# Substitutions in a nanobody against a Vibrio Cro/Cl family regulator

The target was a Cro/Cl family transcriptional regulator from Vibrio.

Target sequence: MNKLREFLNGLSPIDQSQFATDCGTTIASLRTAISKKSKLGAALCMKIEVQSHQKVTRLDLLSTTDCLAIWPNEFNRSNLELNL

Starting nanobody, numbered sequentially along the chain: EVQLVESGGGLVQPGGSLRLSCAASGRTSSLKAYGWFRQAPGKGRELVASIRATTSITYYPDSVEGRFTISRDNAKRMVYLQMNSLRAEDTAVYYCAAVEEPTLYFTFDYWGQGTQVTVSS

This is the structural model for those sequences.
Amino acid sequence: MNKLREFLNGLSPIDQSQFATDCGTTIASLRTAISKKSKLGAALCMKIEVQSHQKVTRLDLLSTTDCLAIWPNEFNRSNLELNL
Amino acid sequence: EVQLVESGGGLVQPGGSLRLSCAASGRTSSLKAYGWFRQAPGKGRELVASIRATTSITYYPDSVEGRFTISRDNAKRMVYLQMNSLRAEDTAVYYCAAVEEPTLYFTFDYWGQGTQVTVSS
Repeated sequence: MNKLREFLNGLSPIDQSQFATDCGTTIASLRTAISKKSKLGAALCMKIEVQSHQKVTRLDLLSTTDCLAIWPNEFNRSNLELNL
Repeated sequence: EVQLVESGGGLVQPGGSLRLSCAASGRTSSLKAYGWFRQAPGKGRELVASIRATTSITYYPDSVEGRFTISRDNAKRMVYLQMNSLRAEDTAVYYCAAVEEPTLYFTFDYWGQGTQVTVSS
């Protein structure tokens, strides 16, 4: 969640709101989730990664365990290579 | 249908600057990202800049970061690439591209014909 906070803080206020809209949510909802350390849904995490140009990744937003459970084909290969 | 037309390519000395333009026409309201790609002889096509259609969020690979700037003029349906501090290795054909649904893999649906940029003393 720190990466998401830093990324949002680097945008203008207008771009923060538009980024959230592009992800299918609101800036207020993102800020609340950051403040409360709420787990983000899988679809929102994917949209954040796409819309941020991978500056904030799904691994920045969810645990390795959660990413493996949700995207087992994609992260199984990545985690094997990272752990080697 | 979407058409993209690049202009502004040419010959420039090392250390020089050049501004590429891309005019978008047709059904452009559905486009959500634009990019500039380049392809040098014998090389694969590589992304050098990308911009979201609705925000100022941009991407640059390390090879051009700090030297190239992508920008848009929504009213004129124009995308620009400002290239500064040009080097011989920047010599390539530069393509404008656009996509309706951005993905993690920088896949683009629409492409221009390309404009040649040559950096030579």

Every structure and binding outcome described here was computed, and none was measured.

## The edge of CDR3 and the surroundings of target H53

The first design carried Y105->P in the binder's CDR3, and the predicted verdict was an equivalent binder. Y105 had only grazed target E74, and proline made no lasting contact with the target. Elsewhere, binder S50 gained packing against target H53, while binder L104 lost a backbone hydrogen bond to target Q54. These changes may have offset each other, and the tyrosine ring seemed dispensable. The starting nanobody remained the parent sequence, the best design so far and the one on which the next substitution was made.

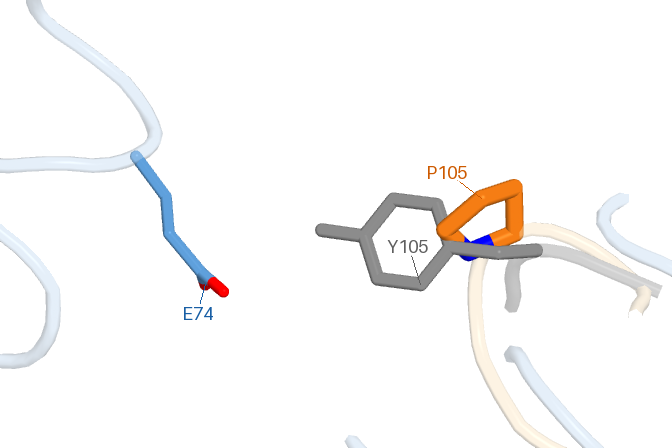
Y105->P near target E74, with the old side chain in gray, the new one in orange and target residues in blue. These views use one predicted model apiece and draw its polar contacts as dashes; some don't hold up in repeat predictions, and the text doesn't count them.

According to the prediction, R52->H in CDR2 made the binder worse at holding the target. The arginine had formed hydrogen bonds to target Q51, H53 and the backbone of V50, and had also packed against H53. With histidine, the complex could not be modelled with confidence. A short, rigid, polar ring may be a poor substitute for arginine's reach and flexible hydrocarbon stem. The substitution was dropped.

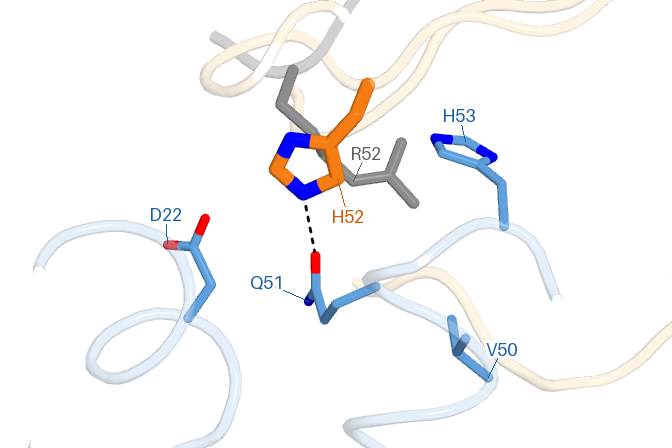
R52->H with target D22, V50, Q51 and H53.

With Y59->R in place, also in CDR2, the binder was expected to bind less well. Y59 had rested against target H53, whereas the arginine design yielded no reliable binding arrangement. Tyrosine offers a histidine ring a broad, neutral surface, and a mobile, charged side chain plausibly failed to replace it. Y59 stayed.

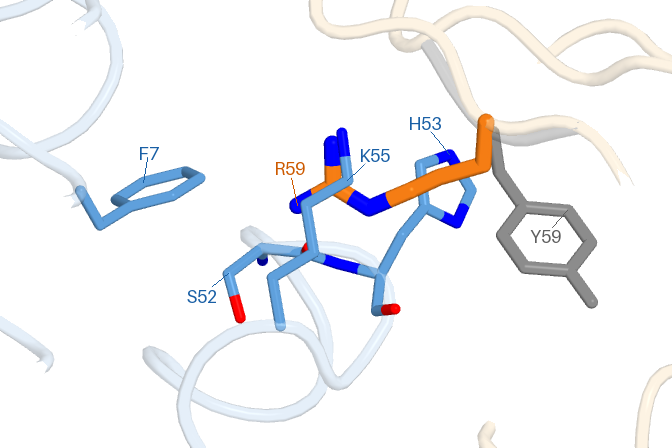
S52, H53, F7 and K55 of the target around Y59->R, with the variant laid onto the parent's pose.

Consider next S50->L in CDR2, which weakened predicted binding. The binder's serine had made a hydrogen bond to target H53, and the leucine design had no dependable placement on the target. Leucine has no hydroxyl and takes up more room, so a lost bond, crowding or both could have been responsible. The parent sequence was unchanged.

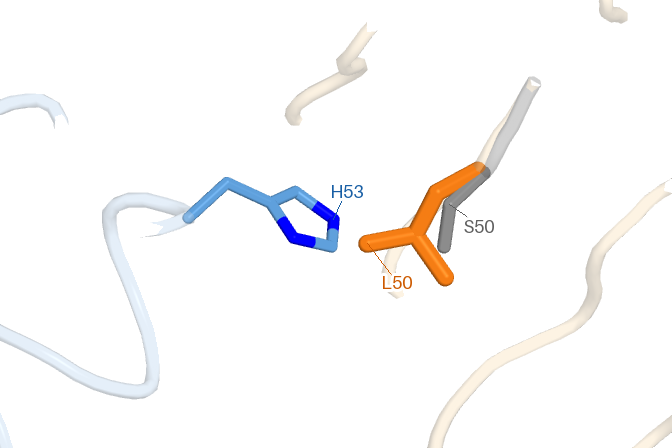
S50->L beside target H53, with the variant superimposed on the parent's pose.

For R52->S, the computed interface was poorer than that of the parent sequence. The model could not settle on a complex, so it was unclear what serine might touch. It is probably too short to reproduce either arginine's hydrogen bonds around target V50, Q51 and H53 or its packing on H53. Like histidine, it offered polarity with little aliphatic surface, and it too was set aside.

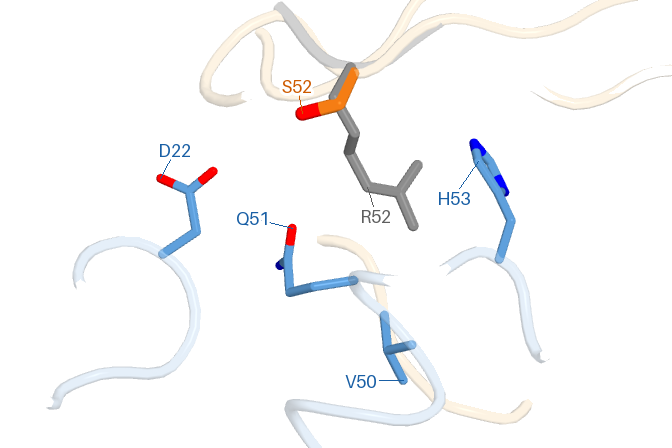
R52->S with target D22, V50, Q51 and H53, the variant overlaid on the parent's pose.

The next entry was R52->L, and the predicted verdict was a greatly improved binder. Leucine gave up all of arginine's hydrogen bonds and simply packed against target Q51 and H53. Taken together, the variants suggested that this position needed aliphatic bulk, which arginine's stem supplied in part and which histidine and serine lacked. Even polar residues such as glutamine and histidine have surfaces suited to packing, and leucine can cover them without the cost of stripping water from a charged group. This design became the parent sequence.

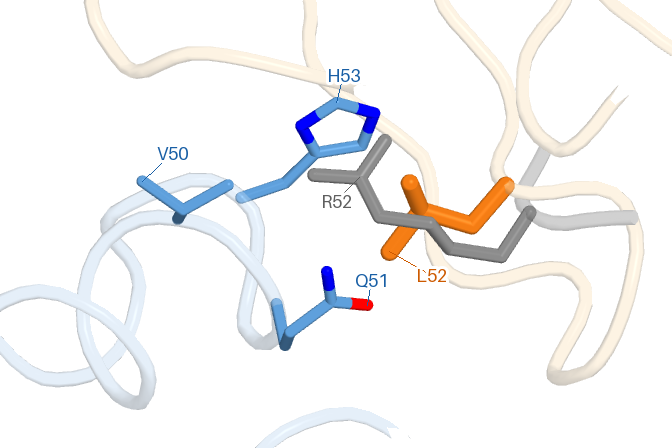
R52->L with target V50, Q51 and H53.

## CDR3 and CDR2 against the target's helices

The prediction was that L104->F in CDR3 left the binder worse at holding the target. Leucine had packed against M46, E49 and V50 in a target helix. Phenylalanine kept all three, reached target R58 as well and formed a backbone hydrogen bond to target Q54. The added contacts did not explain the loss, although a flat ring may have fitted this surface less comfortably than a branched chain. L104 was retained.

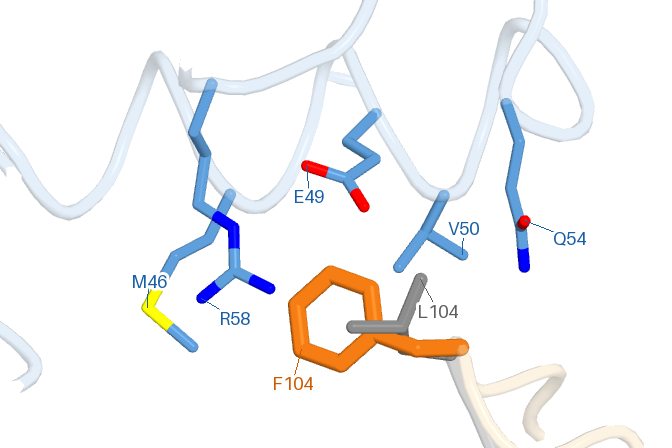
L104->F with target M46, E49, V50, Q54 and R58.

With T54->R in CDR2, the modelled binder held the target better. Threonine had packed against Q18 and formed a hydrogen bond to D22, neighbours on one face of a target helix. Arginine preserved the packing and turned the contact with D22 into a salt bridge. The gain probably came from pairing a positive charge with that carboxylate. Arginine had thus been worth removing at binder position 52 and worth adding at 54, where it had an acidic partner. R54 joined L52 in the parent sequence.

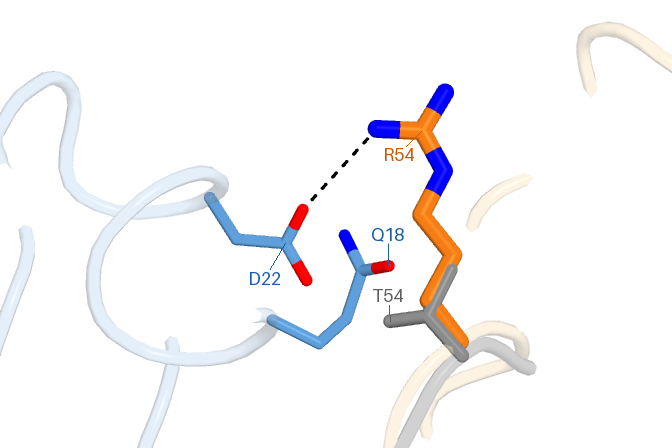
T54->R with target Q18 and D22.

Then consider T103->S in CDR3, which left predicted binding about where it was. Both threonine and serine only brushed target V50. The substitution removed a methyl group and kept the hydroxyl, and that methyl apparently contributed little. With nothing gained, the parent sequence kept T103.

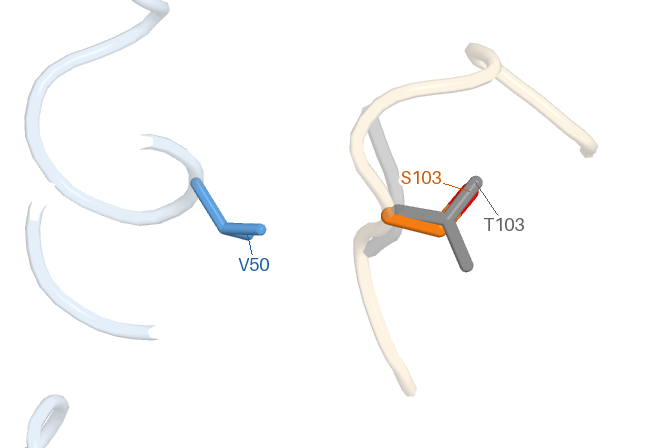
T103->S near target V50.

## Along CDR3 from position 103 to 106

For Y105->D, the computed interface was better than that of the parent sequence. In this parent, Y105 had formed a hydrogen bond to target E74. Aspartate made no persistent target contact, but its neighbour, binder F106, gained packing against target Q54. The benefit may therefore have been indirect, through the way the loop settled. Losing the tyrosine was unlikely to be the whole reason, since proline had brought no gain in the starting nanobody. D105 was carried forward alongside L52 and R54.

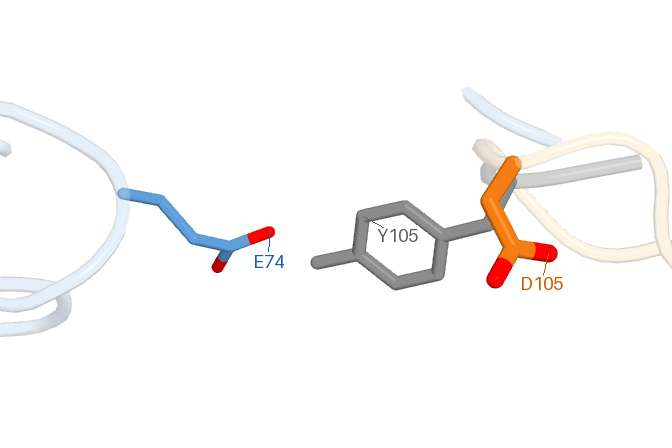
Y105->D near target E74.

Next came the F106->D variant, with the predicted verdict of a severely impaired binder. Phenylalanine had lain against target Q54, and with aspartate no trustworthy complex emerged. The substitution removed a large nonpolar surface and placed a second negative charge directly after binder D105. Either could have unsettled the loop, and the design was discarded.

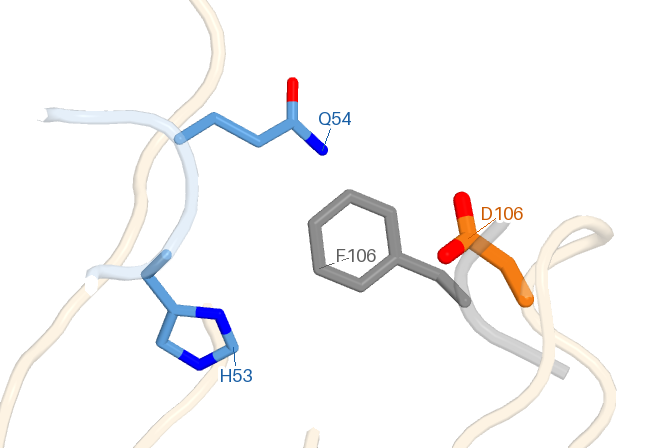
F106->D with target H53 and Q54, the variant laid onto the parent's pose.

By the prediction, F106->Q made the binder far worse at holding the target. Once again, a ring that had packed on target Q54 was replaced and the binder's position became uncertain. Glutamine is neutral and longer than aspartate, so charge alone was unlikely to explain both results. The shared loss of a hydrophobic ring was the simpler inference, and F106 stayed.

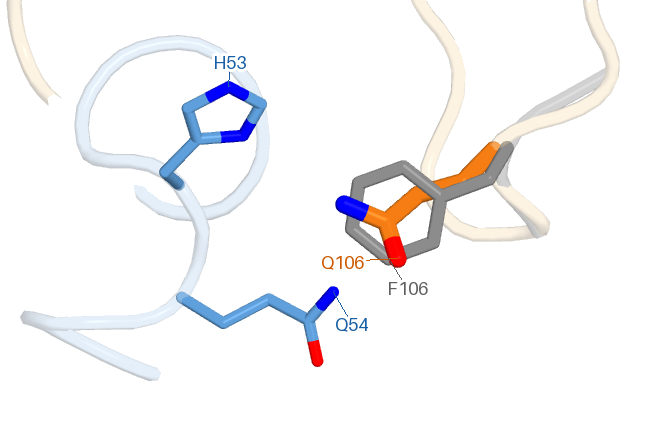
F106->Q with target H53 and Q54.

With F106->Y in place, the binder was expected to bind worse. Where phenylalanine had packed on target Q54, tyrosine formed hydrogen bonds to target H53 and Q54 and packed on H53. Binder I57 also gained packing on H53, but binder S50 lost its own, and binder L104 lost its backbone hydrogen bond to Q54. Keeping the ring seemed to limit the damage relative to aspartate and glutamine, yet accommodating the hydroxyl apparently disturbed neighbouring contacts. The parent sequence kept phenylalanine.

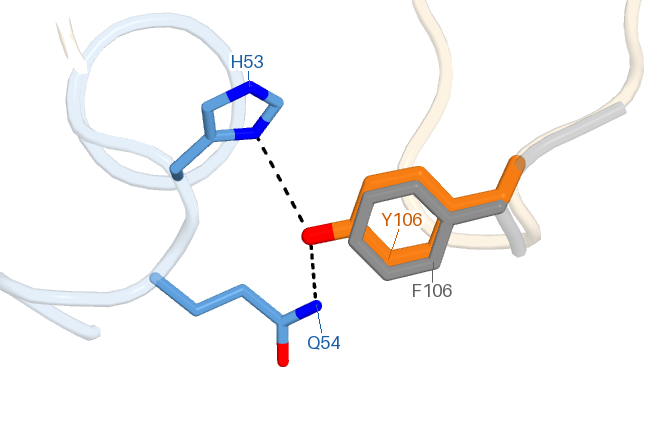
F106->Y with target H53 and Q54.

Consider now T103->I, which sharply reduced predicted binding. Isoleucine, like threonine, made only glancing contact with target V50, while binder P102 gained packing on that residue. These contacts did not account for so large a loss. Since serine had been tolerated, the loop may have needed a small or hydroxyl-bearing side chain here to hold its shape. The substitution was not kept.

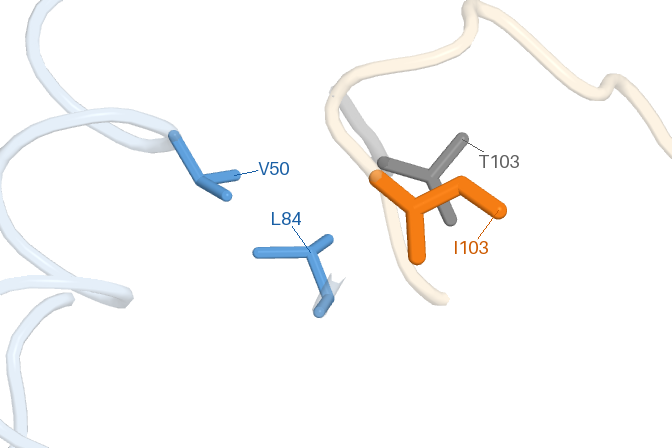
T103->I with target V50 and L84.

When L104->F was made again, now with R54 and D105 present, the computed interface was poorer than that of the parent sequence. Leucine had packed on target M46, E49 and V50. Phenylalanine kept M46 and reached target E74 but lost E49 and V50. The backbone hydrogen bond to target Q54 survived, and binder F106 gained packing on target H53. The ring had now fared worse in two backgrounds with different contacts, which suggested that leucine's shape suited this helix better. L104 remained.

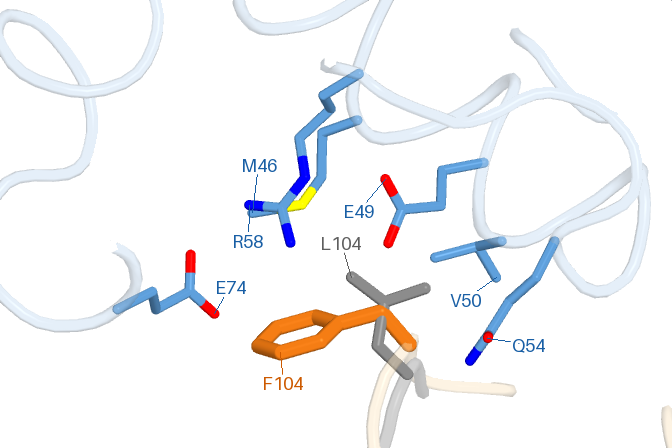
L104->F with target M46, E49, V50, Q54, R58 and E74.

## CDR2 beside target H53

For the I51->V variant in CDR2, the predicted verdict was an equivalent binder. Isoleucine and valine each made only marginal contact with target H53. Both are hydrophobic and branched near the backbone, so valine probably did the same structural job with one carbon fewer. The parent sequence kept I51.

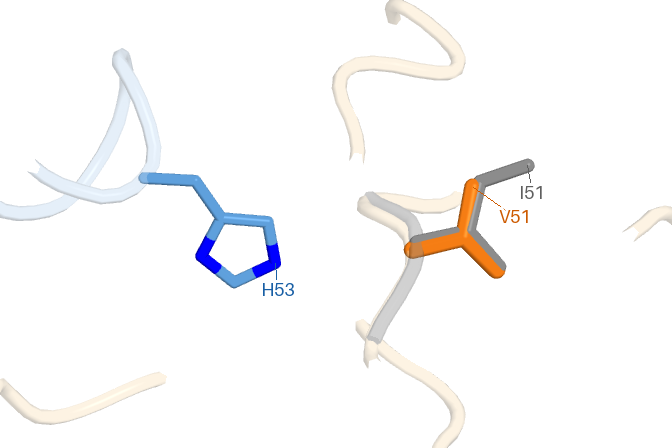
I51->V near target H53.

According to the prediction, S50->Y made the binder much worse at holding the target. In this parent, the binder's serine both packed against target H53 and formed a hydrogen bond to it. The tyrosine design produced no convincing complex. Tyrosine has a hydroxyl, but carries it at the far end of a bulky ring. Together with the leucine result, this suggested that there was little room beside H53, and S50 was retained.

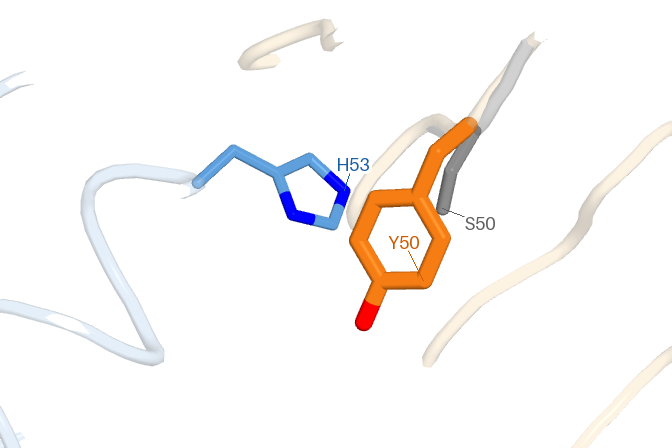
S50->Y beside target H53, with the variant superimposed on the parent's pose.

## The resulting nanobody

The best design overall was R52->L + T54->R + Y105->D. It was predicted to bind far better than the starting nanobody, and its interface was modelled with confidence.

Final sequence: EVQLVESGGGLVQPGGSLRLSCAASGRTSSLKAYGWFRQAPGKGRELVASILARTSITYYPDSVEGRFTISRDNAKRMVYLQMNSLRAEDTAVYYCAAVEEPTLDFTFDYWGQGTQVTVSS

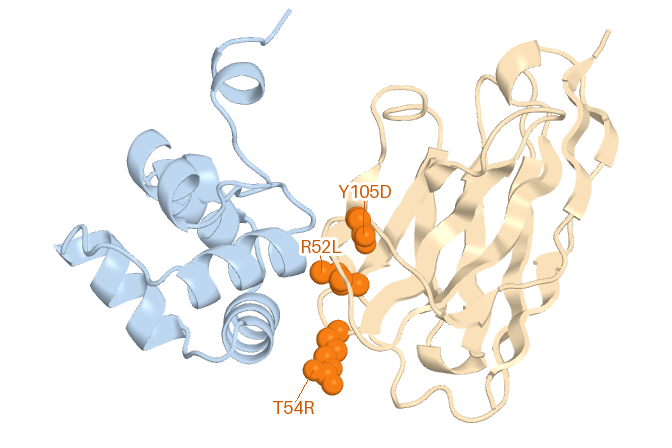
The whole final complex, with the target in pale blue, the binder in pale orange and the side chains that differ from the start as orange spheres.

## What this target wants from a binder

The predictions favored close CDR2 packing around target H53, with a small serine at binder position 50 to make a hydrogen bond, an aliphatic leucine at 52 that also covered target Q51, and a tyrosine at 59. At binder position 54 they favored arginine, which formed a salt bridge with target D22. Binder T55 packed on target Q18 and F19, binder I57 packed on target F7, L11 and S52, and binder T58 made a backbone hydrogen bond to target K55, although these three positions were never varied.

In CDR3, the predictions favored leucine at 104 against target M46, E49 and V50, and phenylalanine at 106 against target Q54. Aspartate was preferred at 105 despite having no steady target contact, and either threonine or serine served at 103.

They disfavored bulky residues at binder position 50, histidine or serine at 52, arginine at 59, isoleucine at 103, phenylalanine at 104 and polar groups at 106, even a single hydroxyl on the ring. Extra hydrogen bonds did not reliably improve predicted binding, and the fit of each side chain to its surroundings appeared to matter more.